Self-Test: Reading Mutations at an Antibody Interface

The target is a KTSC domain-containing protein from Pseudomonadota, shown here as the stretch used for modelling: MTRLAFILALLFAAPWEEAETVDVKDRGLVDLAPFTCQDVTRSSVISRVCYDSESQRMLVQRHASYEQYCDVPKNAIGALLNAPSMGQYFNANIKAADHDGNRLYDCPST
The binder is an antibody Fv, a heavy and a light variable domain, and it begins as: VH: DVQLQESGPSLVKPSQTLSLTCSVTGDSITLNDISWIRKFPGNRLEYMGYVDFDGDTEYNPSLKSRISITRDTSKNQYYLDLNSVTTEDTATYYCANDDGEYWGQGTLVTVSA VL: DIVLTQSPATLSVTPGNSVSLSCRASQSVRPNLHWYQQKSHESPRLLIKAASVRMSGIPSRFSGSGSGTDFTLSINSVETEDFGMYFCQQANNGQYTFGGGTKLEIK

Structure prediction before any mutation:
């Protein structure tokens, strides 16, 4: 990478935005740039929800750690954010196995 | 609506394993995440770790080599095991749900020869 | 990793007066900063979650403010039942840490 390429990147980048990286449980550092994140203040367990609709990846900060879930449809994000109890909704509908024992949103191992 | 109660020995000898039980009762206990916290003499609190409703854990890095937190879903009980204790592990031990919304009454454990 | 420094260590106040308790984080914790009260012979009690969200049943004289690294718990018109220990707690970087506490005592 040359100095010219670096200068051109700065000219096209928004100078006031910085890429945020978070340590995701069992995944390492993940760049939040493709995600839309919301701070959560009405839950005792969940403090942040990040979603990338193109990859259908969800990051959730709970218990002070980020966890990743995969193949999460956008409507599940809406249901979570509007649930009467976000922590209970997350446990029952996103993390827990379904009635057949399948964890619908677990990511493949890396 | 959720009630927690710690139980276990009040005296443990150095080098032994400290084993405590948190018994949980209330409305929706099958989805509870349970944390263990201890308070040292001198009013210092330390978060030890948690186990979630389906068995995943995260531990304080300072304790990770000697702590285990487990659950028995059939009994709605959660267990703390702390190996190789020293007198510095003397503390009041609490279990709490949902990162501290409900707490047990605490149990004093003394580590002494 | 993240150190929480509470000040002052002891705060003496006459009931009816207002006080502010400080918690400073060694690095940004966003709003993931919580306040607990512990009275003598009682379990800790969560007062304020996420810097400013008062828990159900907590009197309105308690309020929290701040973000990033500097956080404040305010108690307007301290009552006799408010005396005890106050702890801040953060939940980031895969662990929770507590501050050293502030003892609120009668002047």
């Amino acid at each position: 990478m040359t100095r010219l390429a670096f200068i051109l990147a700065l000219l096209f980048a928004a100078p006031w935005e910085e890429a945020e990286t978070v340590d995701v449980k069992d995944r390492g550092l993940v760049d939040l740039a493709p995600f839309t994140c919301q701070d959560v203040t009405r839950s005792s367990v969940i403090s942040r929800v990040c979603y990338d609709s193109e990859s259908q990846r969800m990051l959730v900060q709970r218990h002070a750690s980020y966890e990743q879930y995969c193949d999460v449809p956008k409507n599940a994000i809406g249901a979570l954010l509007n649930a009467p109890s976000m922590g209970q909704y997350f446990n029952a509908n996103i993390k827990a196995a379904d009635h057949d024992g399948n964890r619908l949103y677990d990511c493949p191992s890396t | 609506d959720v009630q927690l109660q710690e139980s276990g020995p009040s005296l443990v000898k150095p080098s032994q394993t400290l084993s405590l039980t948190c018994s949980v009762t209330g409305d929706s206990i099958t989805l509870n995440d349970i944390s263990w916290i201890r308070k040292f003499p001198g009013n210092r609190l330390e978060y030890m770790g948690y186990v979630d409703f389906d068995g995943d854990t995260e531990y304080n890095p300072s304790l990770k080599s000697r702590i285990s937190i487990t659950r028995d879903t059939s009994k709605n009980q959660y267990y703390l095991d702390l190996n190789s204790v020293t007198t510095e592990d003397t503390a009041t031990y609490y279990c709490a749900n949902d990162d501290g919304e409900y707490w047990g009454q605490g149990t004093l454990v003394t580590v002494s020869a | 990793d993240i150190v929480l420094t509470q000040s002052p260590a002891t705060l003496s106040v006459t009931p009816g007066n207002s006080v502010s308790l400080s918690c400073r984080a060694s690095q940004s914790v966003r709003p993931n900063l919580h306040w607990y009260q512990q009275k003598s012979h009682e379990s800790p009690r969560l007062l304020i979650k996420a810097a400013s969200v008062r828990m159900s049943g907590i009197p309105s004289r308690f309020s929290g403010s701040g973000s990033g690294t500097d956080f404040t718990l305010s108690i307007n018109s301290v009552e006799t039942e408010d005396f005890g220990m106050y702890f801040c707690q953060q939940a980031n970087n895969g662990q929770y840490t507590f501050g050293g506490g502030t003892k609120l005592e009668i002047k």

Residues are numbered sequentially along each chain shown, not by an antibody numbering scheme. The structures and the binding effects alike are computed, not measured, and whether any of these antibodies really binds is unknown.

The site on the target combines strand residues such as D39, S47, R48, Q61, R62 and E67, helix residues such as N91 and K95, and loops that include T41 to V45, H63, A64 and R103. Much of it is positively charged. In the starting model the heavy chain meets that charge with acids: D33 pairs with R62, D52 with R62 and K95, D54 with R103, and D56 with K95. Heavy F53 lies against N91, K95 and A96. On the light chain, R30 pairs with the target's D39, N92 hydrogen-bonds to Q61, and N93 and G94 make backbone hydrogen bonds with A64. The reference is the best design so far, and at first it is this starting antibody. Try to guess each answer before reading the result.

Round 1. Should heavy D99E + light G94F be avoided?
Result: Yes, predicted binding drops by a large margin, and the reference stays. Heavy D99, in CDR-H3, only grazes the target's S44 and V45, while light G94, in CDR-L3, shares a backbone hydrogen bond with A64. The model cannot place the double variant reliably, so its new contacts are unknown. One possible reason is that a bulky phenylalanine does not fit where glycine sat, but this round cannot separate the two mutations.

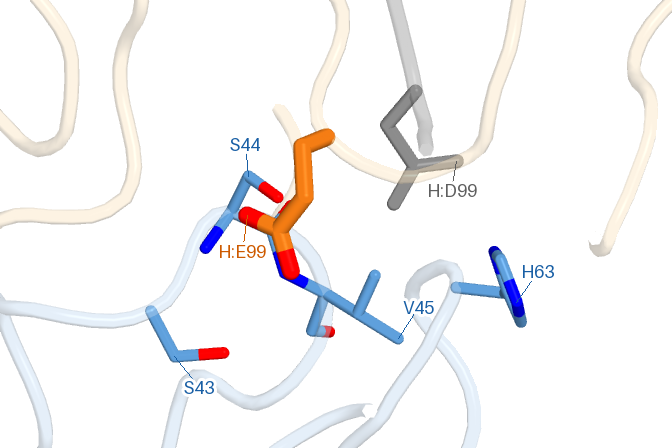
Heavy D99E laid onto the earlier design's pose, near S43, S44, V45 and H63 of the target, with the old side chain gray, the new one orange and the target's residues blue. Throughout, dashed lines are the polar contacts of just the one model drawn; the text counts only contacts that most of the models share.

Round 2. Would light N92I + light G94N strengthen how the binder grips the target?
Result: No, the grip is predicted to weaken, so the reference stands. Both residues are in CDR-L3. N92 hydrogen-bonds to the target's Q61, and G94 makes its backbone bond with A64. Isoleucine has no polar side-chain group to offer Q61, which may be part of the cost. The variant has no dependable pose, and the pair cannot be split.

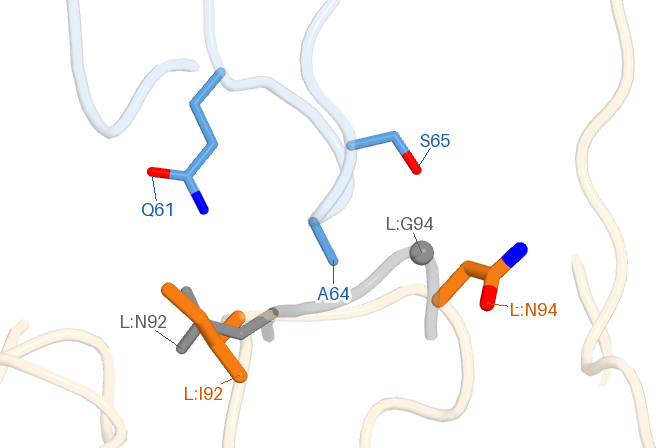
Light G94N and light N92I laid onto the earlier design's pose, near Q61, A64 and S65 of the target.

Round 3. Does heavy D33Q + heavy D54Y help or hurt?
Result: It hurts, with a large predicted loss, and the reference is kept. D33, in CDR-H1, forms a salt bridge with the target's R62 and a hydrogen bond to H63. D54, in CDR-H2, forms a salt bridge with R103. Glutamine and tyrosine are both uncharged, so neither can replace a salt bridge, a likely reason for the fall. The modelled placement is too uncertain to show what they do instead, or which one costs more.

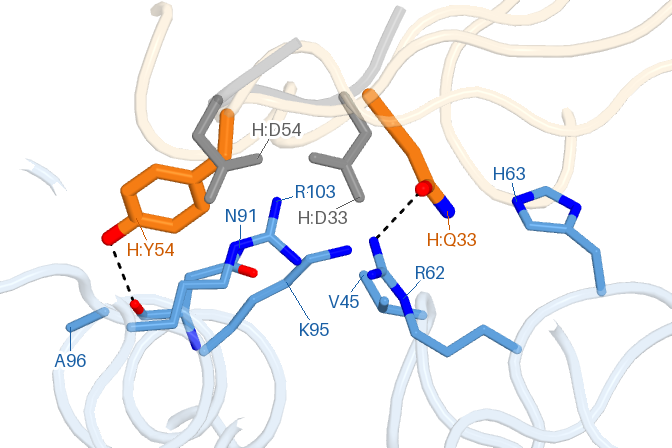
Heavy D33Q and heavy D54Y, near V45, R62, H63, N91, K95, A96 and R103 of the target.

Round 4. Should I prioritize heavy F53L when choosing which binders to make?
Result: No, deprioritize it; binding is predicted to fall, and the reference remains. F53 sits in CDR-H2, with its ring against the target's N91, K95 and A96. Leucine is also greasy, but it is smaller and has no aromatic ring, so it probably covers this patch less well. The model gives no trustworthy pose for the variant, so that reading rests on the old contacts alone.

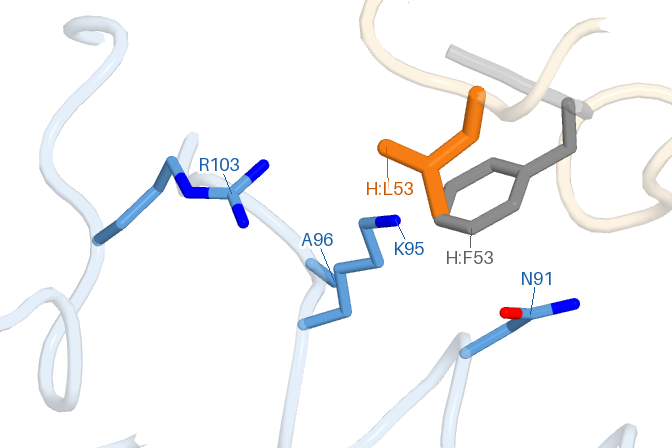
Heavy F53L, near N91, K95, A96 and R103 of the target.

Round 5. Please excuse the basic question, but what does heavy D52E + heavy D99E do to affinity for the target?
Result: It raises predicted affinity, and this double mutant becomes the reference. In CDR-H2, E52 keeps the salt bridges D52 had with the target's R62 and K95, though it now sits near the like-charged E67. In CDR-H3, D99 had hardly any contact, whereas E99 hydrogen-bonds to S43 and S44 and lies against S43 and V45. Glutamate's longer side chain plausibly explains the added reach. Heavy D54 also gains a salt bridge with K95, while hydrogen bonds from heavy D33 to H63, heavy E58 to S65 and light N92 to Q61 are lost. The gain belongs to the pair.

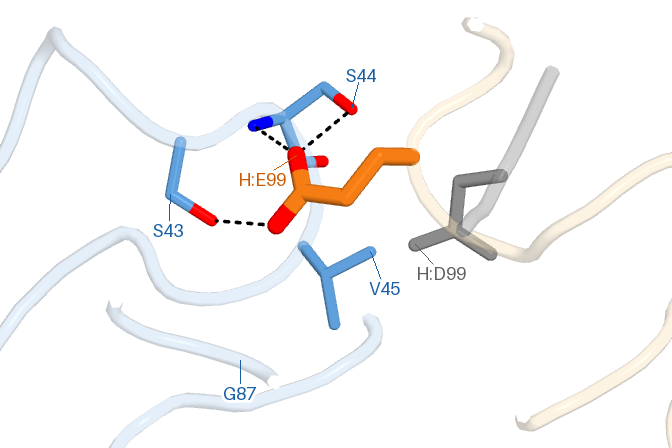
Heavy D99E, with the old binder laid onto the new pose, near S43, S44, V45 and G87 of the target.

Round 6. Would heavy Y50F + heavy E52Y leave the binder binding the target any differently from the reference?
Result: Yes, far more weakly by prediction, so the reference holds. Both positions are in CDR-H2. Y50 rests against the target's H63, and E52 forms salt bridges with R62 and K95. Tyrosine at 52 removes the negative charge facing two positive residues, the likelier source of trouble, though Y50F changes at the same time. The variant's own contacts cannot be read with confidence.

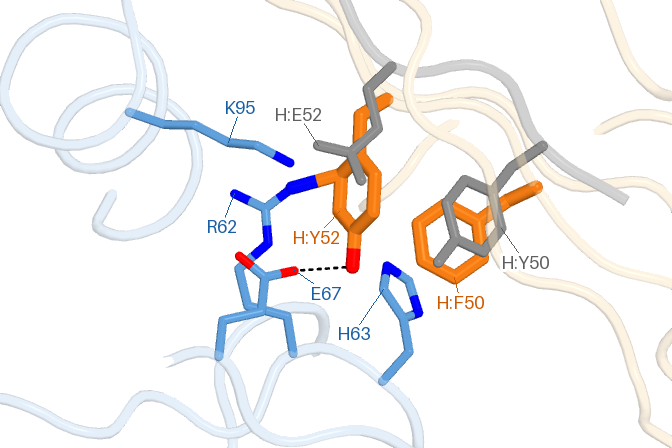
Heavy E52Y and heavy Y50F, near R62, H63, E67 and K95 of the target.

Round 7. Should light A91I be avoided?
Result: Yes, binding is predicted to drop, and the reference is unchanged. A91, in CDR-L3, lightly touches the target's A64. Isoleucine makes more contact, reaching both H63 and A64, yet light K49 loses its contact with S43 and light Y96 loses its contact with H63. The larger side chain may be crowding its neighbors, so that a local gain costs more nearby.

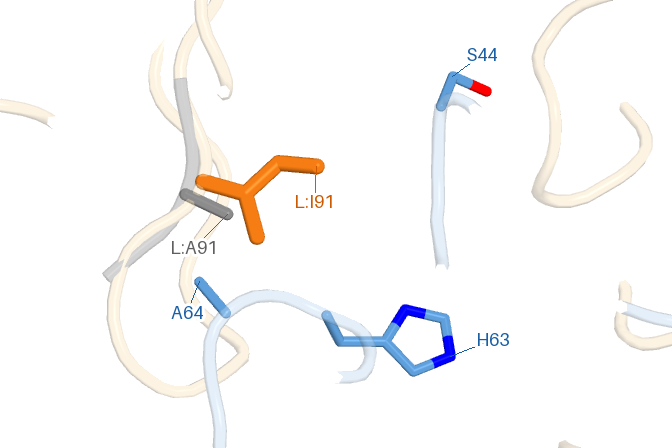
Light A91I, near S44, H63 and A64 of the target.

Round 8. Would heavy L31P + heavy D98Y strengthen how the binder grips the target?
Result: No, the predicted grip weakens, and the reference stays. L31, in CDR-H1, makes a backbone hydrogen bond to the target's N91 and rests on A92; P31 keeps no steady contact. Proline lacks the backbone N–H of other residues, which may matter here. In CDR-H3, Y98 hydrogen-bonds to the backbone of H63, but heavy D33 loses its salt bridge with R62. The two effects are not separated in this round.

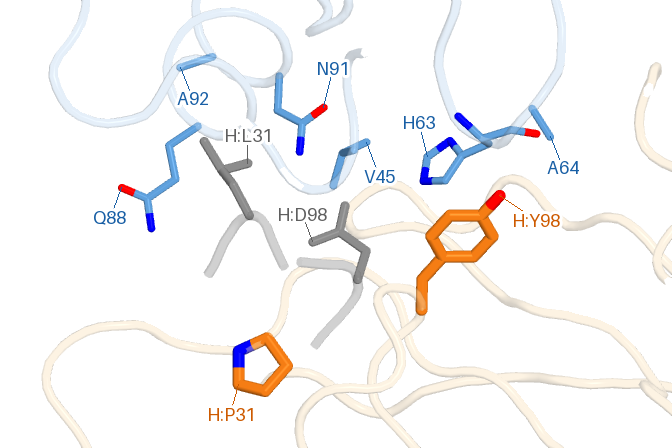
Heavy D98Y and heavy L31P, near V45, H63, A64, Q88, N91 and A92 of the target.

Round 9. Does heavy D98Y, on its own, help or hurt?
Result: It hurts, with a large predicted loss, and the reference is retained. D98 and Y98 both lie against the target's V45 and H63, so the direct contacts look alike. The damage shows elsewhere: heavy D33 loses its salt bridge with R62 and its hydrogen bond to N91, and heavy D54 no longer rests on K95. Tyrosine's bulk may disturb these neighbors.

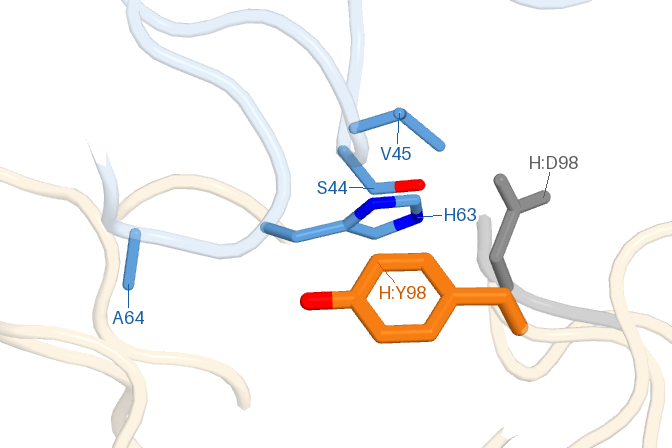
Heavy D98Y, near S44, V45, H63 and A64 of the target.

Round 10. Should I prioritize heavy D54Y + light N32E when choosing which binders to make?
Result: No, deprioritize it; predicted binding falls far, and the reference stands. In the reference, D54 in CDR-H2 forms salt bridges with both K95 and R103 of the target. Light N32, in CDR-L1, has only slight contact with S47 and Q61. Tyrosine cannot supply the lost negative charge, a reasonable suspect, but the glutamate arrives with it and the new pose is unreliable.

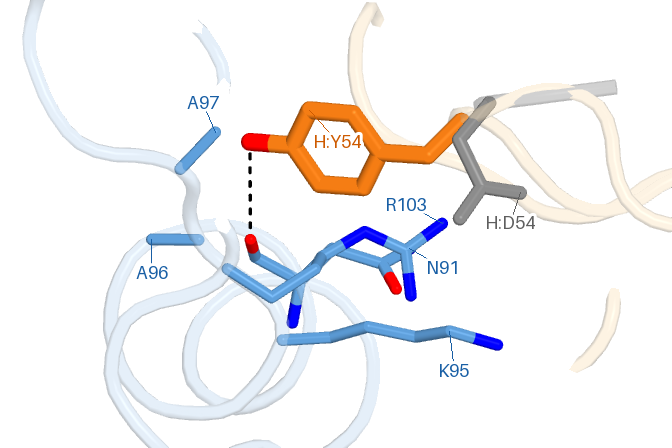
Heavy D54Y, near N91, K95, A96, A97 and R103 of the target.

Round 11. Please excuse the basic question, but what does heavy D98Q do to affinity for the target?
Result: It reduces predicted affinity, so the reference is kept. Q98, in CDR-H3, stays against the target's V45 and H63 and even adds a hydrogen bond to H63. Meanwhile heavy D33 loses its salt bridge with R62, and heavy E99 loses its contacts with S43. The new hydrogen bond appears not to repay those losses.

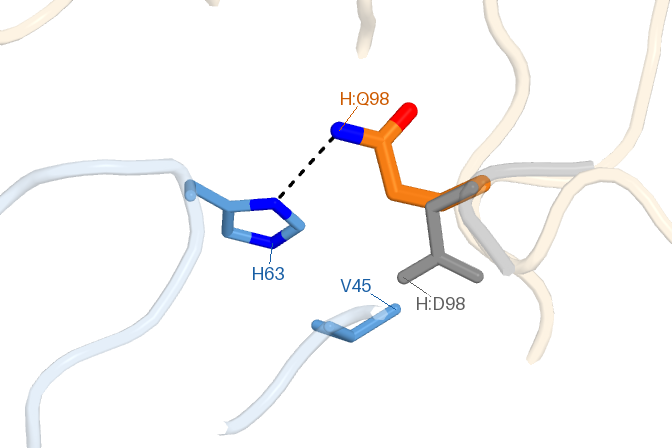
Heavy D98Q, near V45 and H63 of the target.

Round 12. Would light V53E leave the binder binding the target any differently from the reference?
Result: No, essentially no differently by prediction, and the reference is not replaced. At this CDR-L2 position, valine and glutamate both rest on the target's T41. The model also gains a salt bridge from heavy E58 to K25 and a hydrogen bond from light N32 to S47, yet the ranking does not move. The contacts do not explain why these additions count for so little.

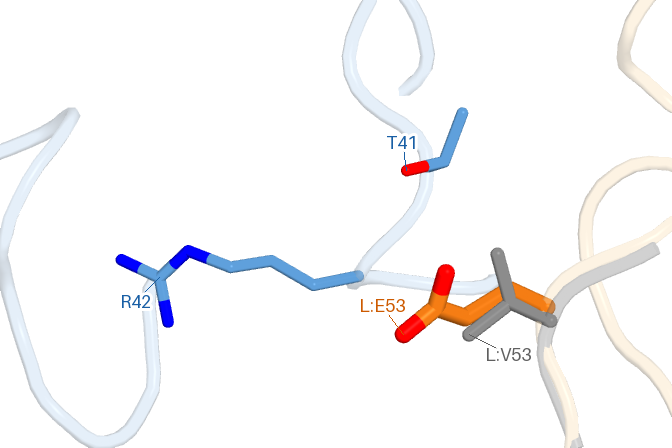
Light V53E, near T41 and R42 of the target.

Round 13. Should heavy D56Y + light N32E be avoided?
Result: Yes, binding is predicted to drop sharply, and the reference remains. D56, in CDR-H2, forms a salt bridge with the target's K95; Y56 merely brushes K25. In CDR-L1, E32 now rests against A64. Losing a negative charge opposite K95 is a plausible cause, though the light-chain mutation may share the blame.

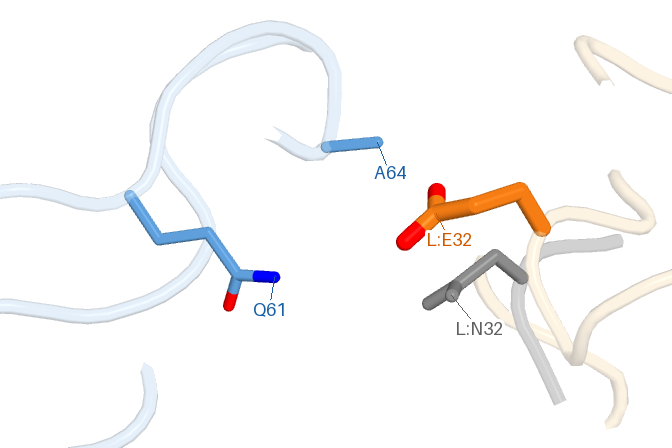
Light N32E, with the old binder laid onto the new pose, near Q61 and A64 of the target.

Round 14. Would light N32T strengthen how the binder grips the target?
Result: Yes, predicted binding strengthens, and T32 is carried forward in a new reference. The contacts offer little explanation: in CDR-L1, N32 has slight contact with the target's S47 and Q61, and T32 has equally slight contact with S47 and A64. Threonine is small and still polar, but why it ranks better is unclear.

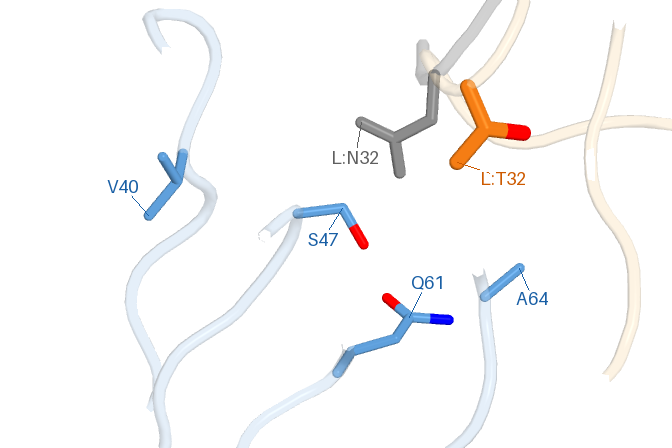
Light N32T, near V40, S47, Q61 and A64 of the target.

Round 15. Does light G94F, alone this time, help or hurt?
Result: It hurts, by a large predicted margin, and the reference stays. In the current reference, G94 in CDR-L3 shares a backbone hydrogen bond with the target's H63. F94 rests on A64 and S65 instead, and neighboring light N93 loses its backbone bond with A64. The large ring probably interferes with this close backbone pairing.

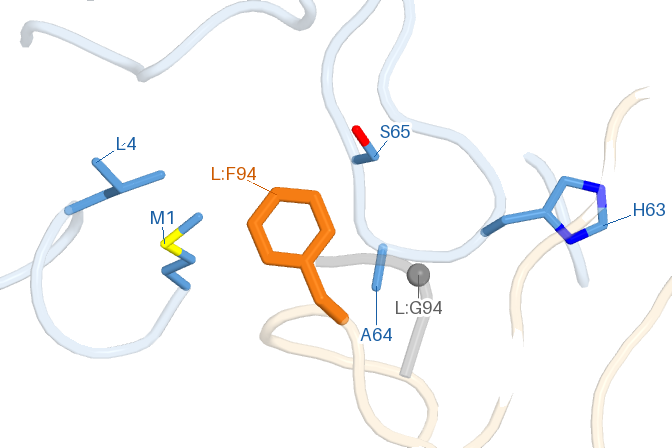
Light G94F, near M1, L4, H63, A64 and S65 of the target.

Round 16. Should I prioritize heavy D98R + light N93M when choosing which binders to make?
Result: No, deprioritize it; predicted binding falls far, and the reference holds. In CDR-H3, R98 still touches the target's V45 and hydrogen-bonds to the backbone of R62, but it brings positive charge close to that arginine. In CDR-L3, M93 loses the backbone bond N93 made with A64. The whole pose shifts, and heavy E99 loses contacts with S43 and S44. Like-charge repulsion may contribute, but the pair hides each share.

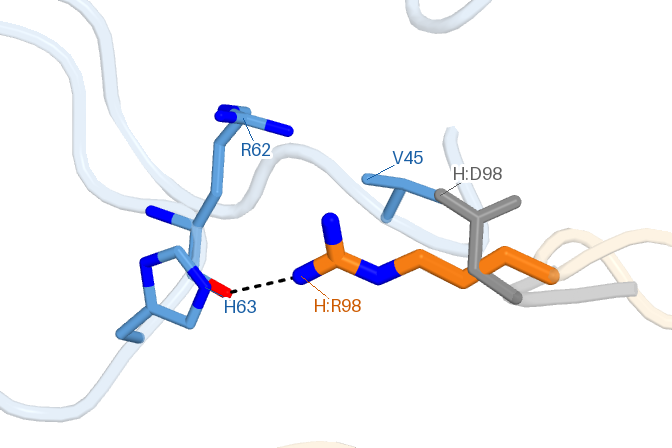
Heavy D98R, near V45, R62 and H63 of the target.

Round 17. Please excuse the basic question, but what does heavy D98S + light P31I do to affinity for the target?
Result: It raises predicted affinity, and both mutations enter the new reference. In CDR-H3, S98 has lighter contact than D98 did, just skimming S44, V45 and H63 of the target. In CDR-L1, P31 had no lasting contact, while I31 rests on D39. Heavy D33 gains contacts with H63, and heavy E58 gains a salt bridge with K25. Some light-chain contacts with S44 and H63 disappear. The small serine may let its neighbors settle, but the credit stays shared.

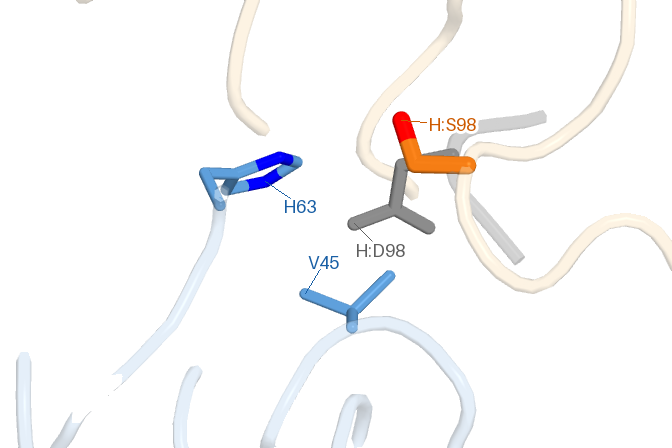
Heavy D98S, near V45 and H63 of the target.

Round 18. Would heavy D54G leave the binder binding the target any differently from the reference?
Result: Yes, more weakly by prediction, so the reference stands. In CDR-H2, D54 forms salt bridges with the target's K95 and R103; G54 has no side chain to do so and keeps no steady contact. Heavy D56 also loses its salt bridge with K95, and heavy F53 its contact there. Loss of the charged side chain is the likely reason.

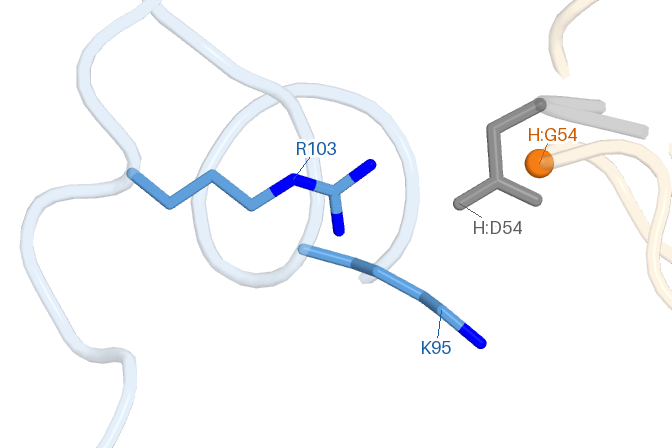
Heavy D54G, near K95 and R103 of the target.

The best design overall is therefore the reference from round 17. It carries heavy D52E + D98S + D99E and light P31I + N32T, and is predicted to bind far better than the starting antibody: VH: DVQLQESGPSLVKPSQTLSLTCSVTGDSITLNDISWIRKFPGNRLEYMGYVEFDGDTEYNPSLKSRISITRDTSKNQYYLDLNSVTTEDTATYYCANSEGEYWGQGTLVTVSA VL: DIVLTQSPATLSVTPGNSVSLSCRASQSVRITLHWYQQKSHESPRLLIKAASVRMSGIPSRFSGSGSGTDFTLSINSVETEDFGMYFCQQANNGQYTFGGGTKLEIK

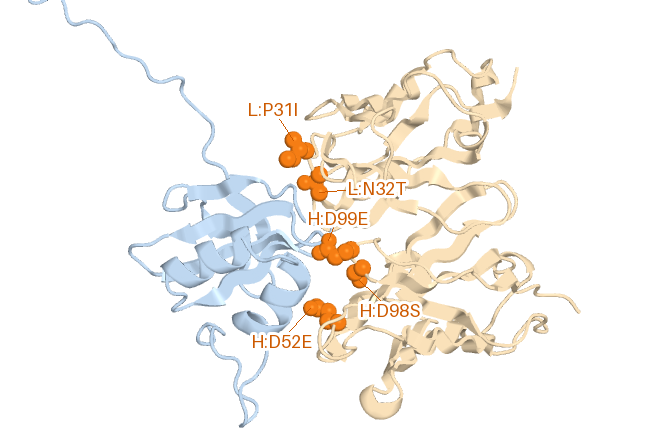
The whole final complex, target pale blue and binder pale orange, with the side chains that differ from the start as orange spheres.

What does this target want from a binder? Above all, the predictions favor negative charge on the heavy chain facing R62, K95 and R103. Position 54 has the clearest case, since glycine alone lowers the ranking and tyrosine fails in both pairs that include it. Acids at 33, 52 and 56 look valuable too, though their uncharged replacements were only tried in pairs. At 52, either aspartate or glutamate can make the salt bridges. Position 53 favors phenylalanine over leucine against N91, K95 and A96.

In CDR-H3, the predictions favor glutamate at 99, reaching S43 and S44, although its gain came together with D52E. Position 98 favors a small side chain: tyrosine and glutamine each fall alone, arginine falls in a pair, and serine rises alongside light P31I.

On the light chain, the predictions favor keeping position 94 as glycine and position 91 as alanine, where bulk disturbs nearby contacts with H63 and A64. Threonine suits position 32, for reasons the contacts leave open, and isoleucine at 31 is promising but untested alone. Position 53 tolerates either valine or glutamate. The things to avoid are removing acids that face the target's positive patch, adding bulk at tight positions, and judging a mutation by its own new contacts while ignoring what its neighbors lose.